# Mutational analysis of a nanobody designed against a DUF4402 protein

The target is a bacterial DUF4402 domain-containing protein.

Target sequence: MKTTVKKFVSGAAATLLLAGVGLGENSYAAPHCQPIGGTVMTNFAVVNASTTLGVVDGDLKGAVAATILNITQGSNGTVVFTVQHHFVTQSGDVILTDVATATSTVVAPGLYAILNYPVHITGGTGRFAGATGDFNNIGAADLSTGRTVFRYSGQVCFAPSD

Starting nanobody, numbered sequentially: QVQLVESGGGLVQAGGSLRLSCAASGFTFDNSVMGWYRQAPGKEREFVAAIIWLVGVTYYADSVKGRFTISRDNAKNTVYLQMNSLKPEDTAVYYCAVGNFLYARRPEGMDYWGQGTQVTVSS

The predicted pose of the binder on its target:
Amino acid sequence: MKTTVKKFVSGAAATLLLAGVGLGENSYAAPHCQPIGGTVMTNFAVVNASTTLGVVDGDLKGAVAATILNITQGSNGTVVFTVQHHFVTQSGDVILTDVATATSTVVAPGLYAILNYPVHITGGTGRFAGATGDFNNIGAADLSTGRTVFRYSGQVCFAPSD
Amino acid sequence: QVQLVESGGGLVQAGGSLRLSCAASGFTFDNSVMGWYRQAPGKEREFVAAIIWLVGVTYYADSVKGRFTISRDNAKNTVYLQMNSLKPEDTAVYYCAVGNFLYARRPEGMDYWGQGTQVTVSS
């Protein structure tokens, strides 16, 4: 979005944003941050012991592949998964994220509750070039069937458009 | 030191059943997979079944799916292989092993091995 310089300088309907100054605040427009949310449904270990595949619905609609890097004991009887994600949106844009951790608690044999699964967005391609953000995932995994369902919520900040 | 003690092998007729046990000690279970691998005379050691210790996720070779069941007993640190509908081609030395879950299907990726137990299936 181009910055409307007229609003700062004159307050009148001016065409200064078209002046082609090319300098000014338009080059430094603030990131656009917006809330995000939706659902993720995955199939744990469908391809192999470390690969989880899923569909993402809602604001980040597309597909995800997740690679499990570590499975470790956590505190208070939790099991912690270290996960690397590959997100591709329905338009074909890549979303890049840091390696994340998912903390799970056994609630019944083969059934895990996950309430702390933050994911940090570090960039991407297309719309997500230069993007940052954070979202948390809350849900359950039924490891006897390999099915998981999460709700995600958080925020993404898109790089300023030029 | 990691120790793996196998038991339960023997001679059984085709169509019969056998249960193998593997008691484990001396390692942490982080990233751990325990499994069963077998070697018939003149053949390479091959994957049979595995279980990721902390989460209980199981994997099977195609040749044993529906006939063999791997399970664990956390209190005894023991892994079991229930073998049903046995066939002469299941005849082999069966080894228990522990390794990293990333290599569950590959004998070369296992870090510790048991002594092996013979299973012989007569026709």
């Amino acid at each position: 979005m181009k910055t409307t310089v007229k609003k700062f300088v004159s307050g009148a309907a001016a065409t200064l944003l078209l002046a082609g100054v090319g300098l000014g605040e338009n080059s430094y427009a603030a990131p656009h941050c917006q809330p995000i949310g939706g659902t993720v449904m995955t199939n744990f270990a469908v391809v192999n012991a470390s690969t989880t595949l899923g569909v993402v619905d809602g604001d980040l609609k597309g597909a995800v592949a997740a690679t499990i890097l570590n499975i470790t004991q956590g505190s208070n009887g939790t099991v912690v998964f270290t996960v690397q994600h590959h997100f591709v949106t329905q338009s074909g844009d890549v979303i890049l994220t840091d390696v994340a951790t998912a903390t799970s608690t056994v609630v019944a044999p083969g059934l895990y509750a996950i309430l702390n699964y933050p994911v940090h967005i570090t960039g991407g391609t297309g719309r997500f070039a230069g993007a940052t953000g954070d979202f948390n995932n809350i849900g359950a995994a039924d490891l006897s069937t390999g099915r998981t369902v999460f709700r995600y919520s958080g925020q993404v900040c898109f790089a300023p458009s030029d | 030191q990691v120790q793996l003690v196998e038991s339960g092998g023997g001679l059984v007729q085709a169509g019969g059943s056998l249960r193998l046990s593997c008691a484990a000690s001396g390692f942490t279970f982080d990233n751990s997979v325990m499994g069963w691998y077998r070697q018939a005379p003149g053949k390479e050691r091959e994957f049979v079944a595995a279980i990721i210790w902390l989460v209980g996720v199981t994997y099977y070779a195609d040749s044993v799916k529906g006939r063999f069941t791997i399970s664990r007993d956390n209190a005894k640190n023991t892994v079991y292989l229930q073998m049903n509908s046995l066939k002469p081609e299941d005849t082999a030395v069966y080894y228990c092993a522990v390794g990293n879950f990333l290599y569950a299907r590959r004998p070369e990726g296992m870090d510790y091995w048991g002594q092996g137990t013979q299973v012989t299936v007569s026709s």

All structures and changes in binding described here are computational predictions, not measurements.

## 1. N31V

The CDR1 mutation N31V is expected to reduce affinity greatly. In the starting design, N31 lies against target N70 and hydrogen-bonds to it, while both its side chain and its backbone bond to the backbone of target I71. Valine has no polar side-chain group, and the mutant cannot be placed reliably on the target, which suggests that the amide helps anchor the loop. The starting sequence remains the working design.

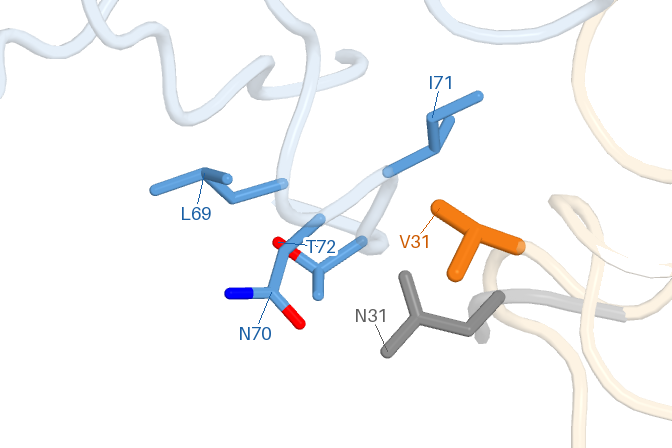
N31V overlaid on the earlier design's pose, with the old side chain in gray, the new one in orange, and target L69, N70, I71 and T72 in blue. Here and below, any dashes link polar atoms that lie close in one sampled model; the discussion ignores those that don't recur across predictions.

## 2. L102Q

With L102Q, in CDR3, predicted binding is stronger. The leucine only grazes target S50 and I68, whereas glutamine forms a hydrogen bond to the backbone of I68. The binder's neighboring F101 loses contact with target L69 and N70, but pairing a polar side chain with an accessible strand backbone appears to outweigh that loss. This mutant becomes the working design.

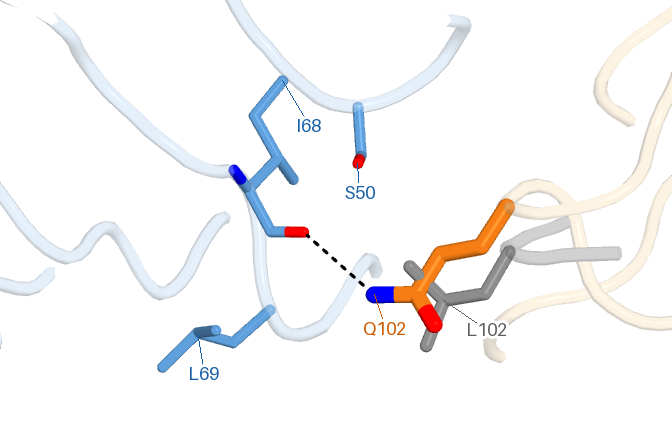
L102Q beside target S50, I68 and L69.

## 3. N31G

The N31G mutant scores far below the working design. Glycine preserves the main-chain hydrogen bond with target I71, but loses the second bond to that residue and all contact with target N70. Backbone pairing alone therefore seems insufficient, and glycine's flexibility may also loosen CDR1.

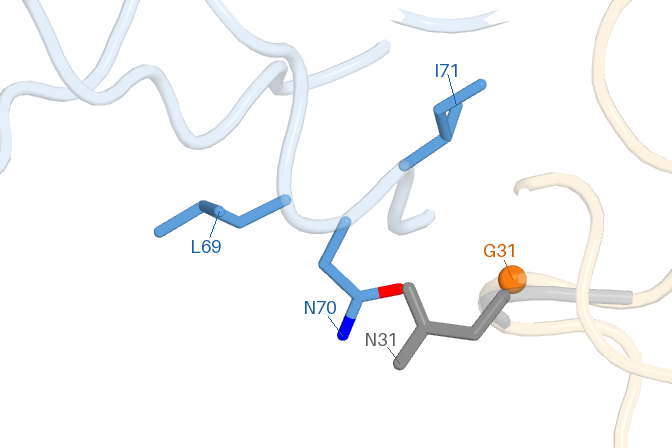
N31G beside target L69, N70 and I71.

## 4. L54F

L54F, in CDR2, is disfavored by the calculation. Phenylalanine covers the same target residues as leucine, namely I71, T72, Q73 and V79. Elsewhere, binder F101 regains contact with target L69, while binder D30 loses its hydrogen bond to the backbone of target Q73. The larger ring finds no new partner and may disturb the seating of the adjacent CDR1.

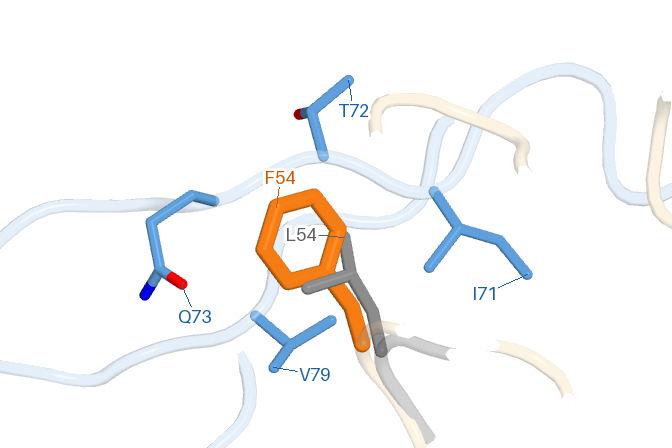
L54F with target I71, T72, Q73 and V79.

## 5. N31S

The N31S mutant is expected to be a weaker binder than the working design. Serine keeps the hydrogen bonds to target N70 and I71, and binder F101 again touches target L69, but the shorter side chain no longer rests against N70. The penalty is smaller than for valine or glycine, consistent with a site that rewards hydrogen bonding and also benefits from asparagine's reach.

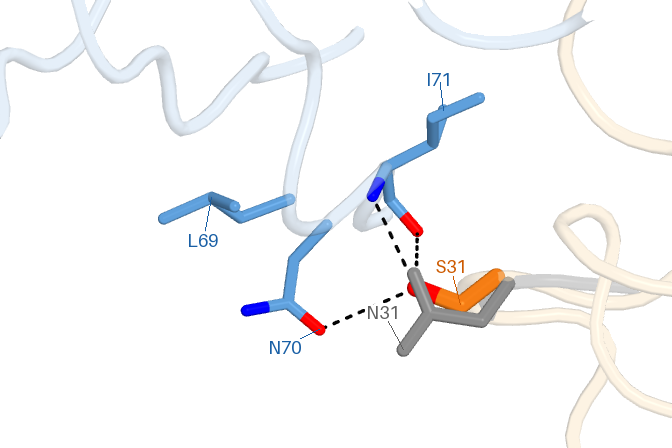
N31S with target L69, N70 and I71.

## 6. M34I and V55I

Together, M34I in CDR1 and V55I in CDR2 are expected to enhance affinity. Binder residue 34 makes no persistent contact with the target in either form. V55 touches target F81 and L143, and its backbone hydrogen-bonds to target Y112. Isoleucine gives up that bond but adds target F44, I71 and V79 to its nonpolar neighbors.

Better filling of this hydrophobic patch is the likeliest explanation, although the mutations are not tested separately and M34I could act within the nanobody. Both join L102Q in the working design.

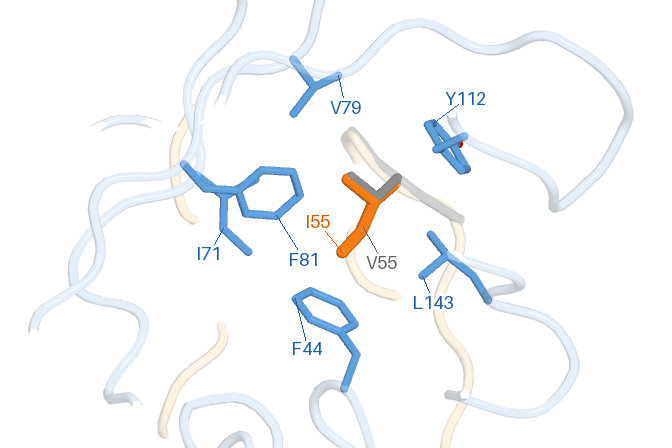
V55I among target F44, I71, V79, F81, Y112 and L143.

## 7. D30L

With the CDR1 mutation D30L, predicted binding is much weaker. The aspartate sits against target T72 and hydrogen-bonds to the backbone of target Q73. Leucine has a similar shape but cannot make that bond, so it may leave a backbone polar group unsatisfied. The mutant yields no trustworthy complex in which to check this.

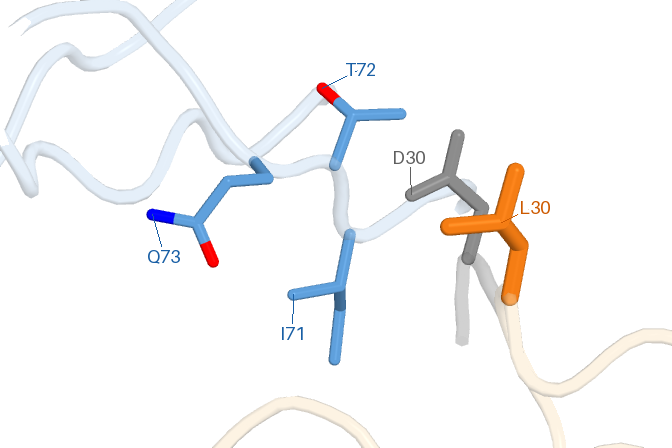
D30L near target I71, T72 and Q73.

## 8. D30Y and I52T

Combining D30Y with the CDR2 mutation I52T is strongly disfavored by the calculation. In the working design, D30 engages target T72 and Q73, and I52 leans on target I71. Tyrosine puts a bulky ring at a compact polar contact, while threonine makes a hydrophobic side chain smaller and more polar. Either could be responsible, and the mutant's binding geometry is uncertain.

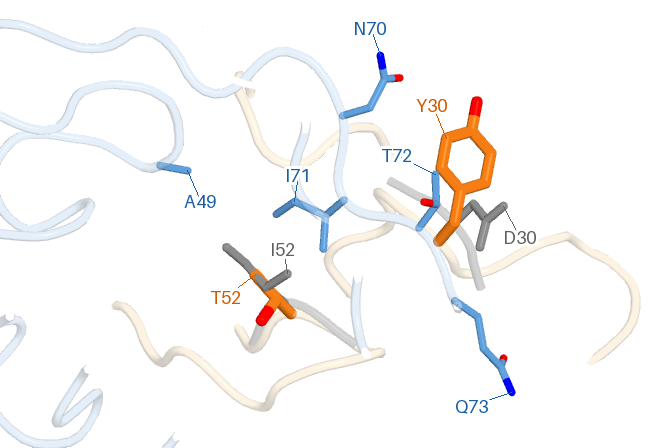
D30Y and I52T overlaid on the earlier design's pose, with target A49, N70, I71, T72 and Q73.

## 9. D30N and F101Y

The mutant carrying D30N and the CDR3 mutation F101Y scores far below the working design. Binder N30 retains aspartate's contacts with target T72 and Q73. F101, which in the working design spans target A49, S50 and I68 through I71, loses A49, L69 and N70 on becoming tyrosine, and gains a hydrogen bond to the I68 backbone.

Accommodating the hydroxyl may shift the ring and cost more in packing than the bond returns. Loss of the negative charge at binder position 30 could also contribute, and the two effects cannot be separated.

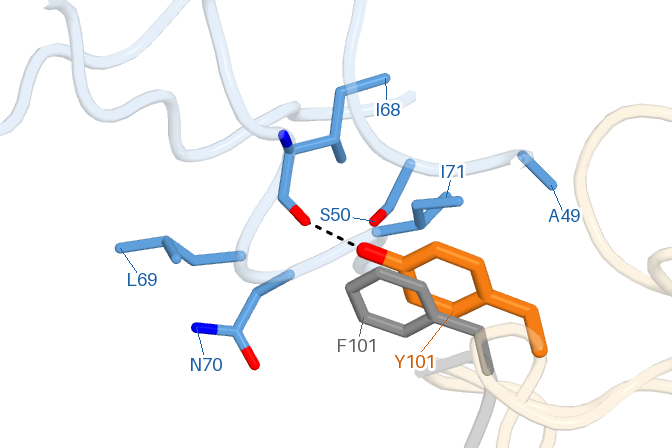
F101Y against target A49, S50, I68, L69, N70 and I71.

## 10. D30T

D30T is expected to reduce affinity. Threonine still touches target T72 but does not form the hydrogen bond to the backbone of target Q73. As a single mutation, it supports a role for that bond, for aspartate's charge, or for both. It fares better than leucine, perhaps because it remains small and polar.

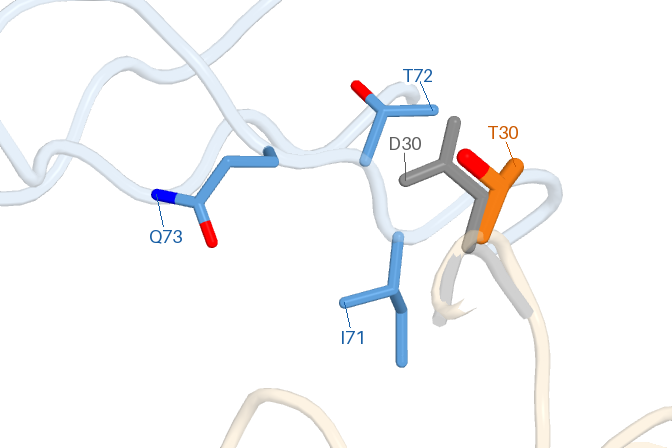
D30T beside target I71, T72 and Q73.

## 11. I52Y and I55F

With both I52Y and I55F in CDR2, the nanobody is expected to be a far weaker binder. The two isoleucines share target I71 as a partner, and I55 also meets target F44, V79, F81 and L143. Two aromatic rings may be more than this region can accommodate, but no dependable model of the complex emerges, and neither mutation can be singled out.

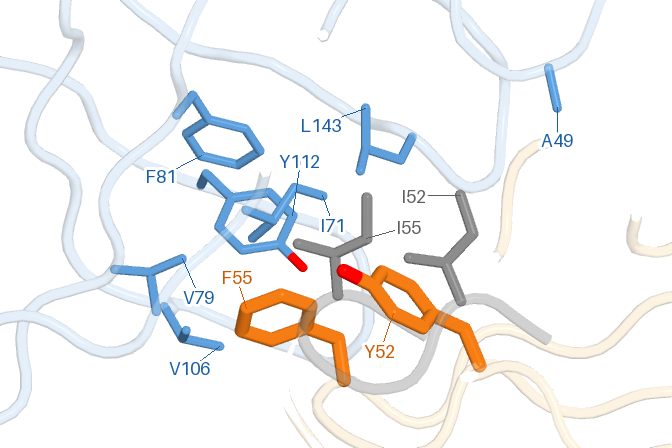
I52Y and I55F with target A49, I71, V79, F81, V106, Y112 and L143.

## 12. F29L

F29L, in CDR1, leaves predicted binding essentially unchanged. Phenylalanine and leucine alike only brush target Q73, so this side chain probably contributes little to the interface directly. The working design keeps F29.

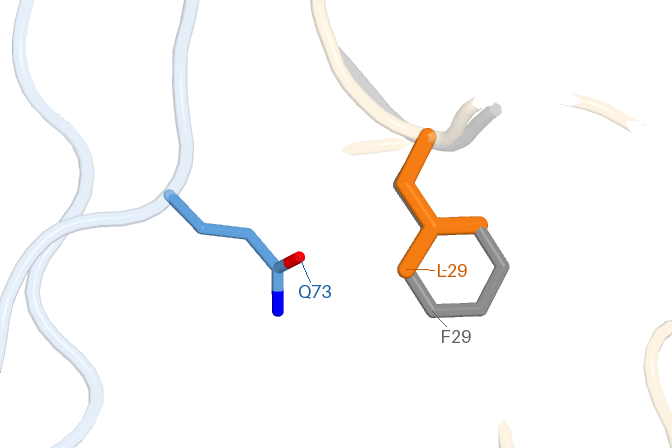
F29L near target Q73.

## 13. I52T and F101V

The pair I52T and F101V is expected to reduce affinity sharply. Binder I52 and F101 both contact target I71, and the ring extends across target A49, S50 and I68 through N70. Both replacements remove nonpolar surface, plausibly weakening the hold of CDR2 and CDR3 at once. Their separate shares are unknown, and the calculation finds no convincing placement for the mutant.

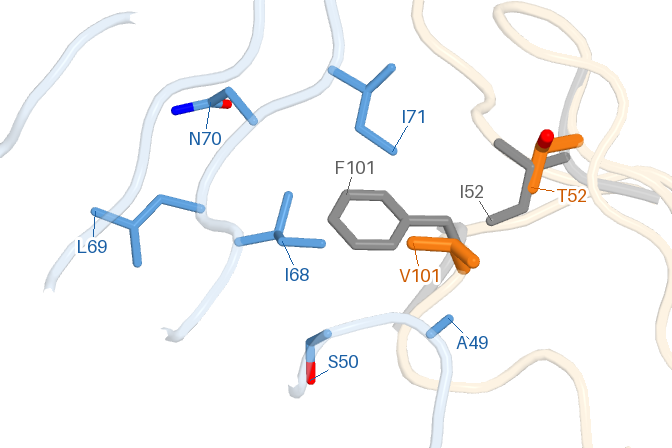
I52T and F101V overlaid on the earlier design's pose, with target A49, S50, I68, L69, N70 and I71.

## 14. I52V and I55L

The mutant with I52V and I55L scores below the working design. The shortened binder residue 52 now scarcely reaches target I71. Leucine at 55 keeps target I71, V79, F81 and L143 and loses F44, while touching target Y112 and bonding to it through its own backbone. Looser contact with I71, the loss of F44, or both may explain why these conservative mutations carry a cost.

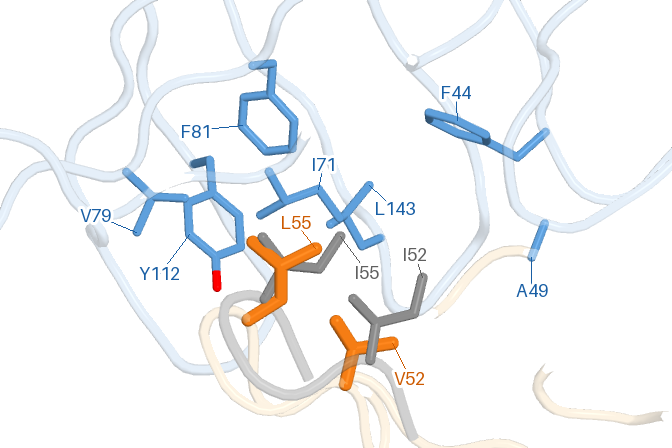
I52V and I55L among target F44, A49, I71, V79, F81, Y112 and L143.

## 15. L54F

L54F, now made in the working design that includes M34I and V55I, gives much weaker predicted binding. Like leucine, the ring lies on target I71, T72 and Q73, and the residue's backbone gains a hydrogen bond to target Y112. These contacts do not explain the drop. Crowding is possible, since phenylalanine is disfavored here in both backgrounds.

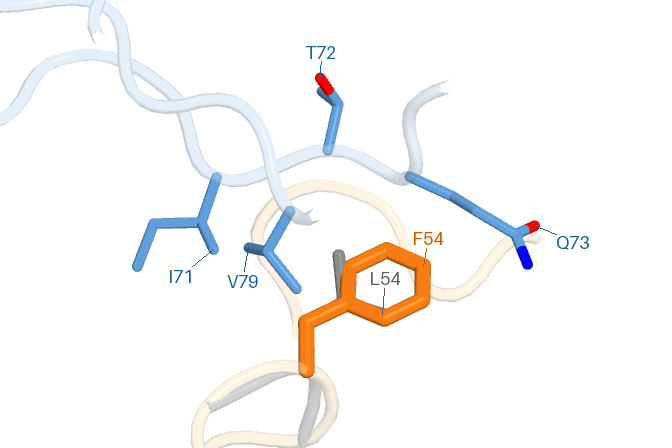
L54F beside target I71, T72, Q73 and V79.

## The resulting design and the target's preferences

The best design overall is mutant 6, which carries M34I, V55I and L102Q. Its predicted binding is far stronger than that of the starting nanobody, and its interface is modelled with confidence.

Final sequence: QVQLVESGGGLVQAGGSLRLSCAASGFTFDNSVIGWYRQAPGKEREFVAAIIWLIGVTYYADSVKGRFTISRDNAKNTVYLQMNSLKPEDTAVYYCAVGNFQYARRPEGMDYWGQGTQVTVSS

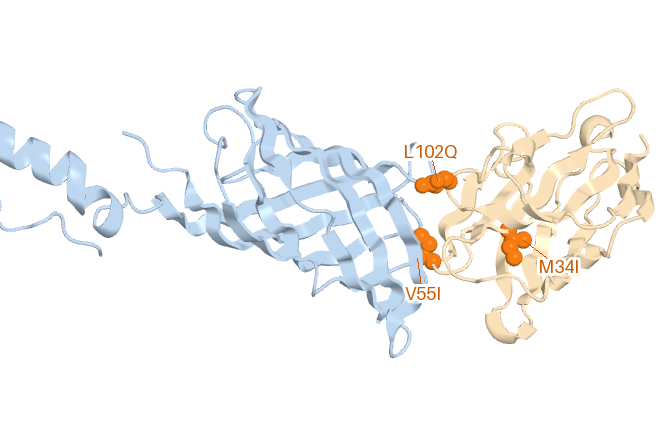
The whole final complex, with the target in pale blue, the binder in pale orange, and side chains that differ from the start as orange spheres.

The predictions favor a binder that hydrogen-bonds along the target strand from I68 to Q73 and covers the nonpolar surface beside it. The polar contacts are best served by aspartate at binder position 30, asparagine at 31 and glutamine at 102, although the bond first seen for Q102 is not among the final model's main contacts.

For packing, the preferred binder residues are I52 and L54 around target I71, I55 in the patch lined by target F44, V79, F81 and L143, and F101 across the strand and the adjoining loop. Support for positions 52, 55 and 101 comes from double mutants and is correspondingly less direct. Binder V57, on target F44 and L143, and binder Y59, on target A49, complete the interface but remain untested.

The calculations argue against nonpolar or shorter residues at binder positions 30 and 31, against phenylalanine at 54, and against the tested combinations that enlarge, shrink or reshape 52, 55 and 101. They favor closely fitting aliphatic side chains at 52, 54 and 55, and suggest that an extra hydrogen bond does not by itself make a better design.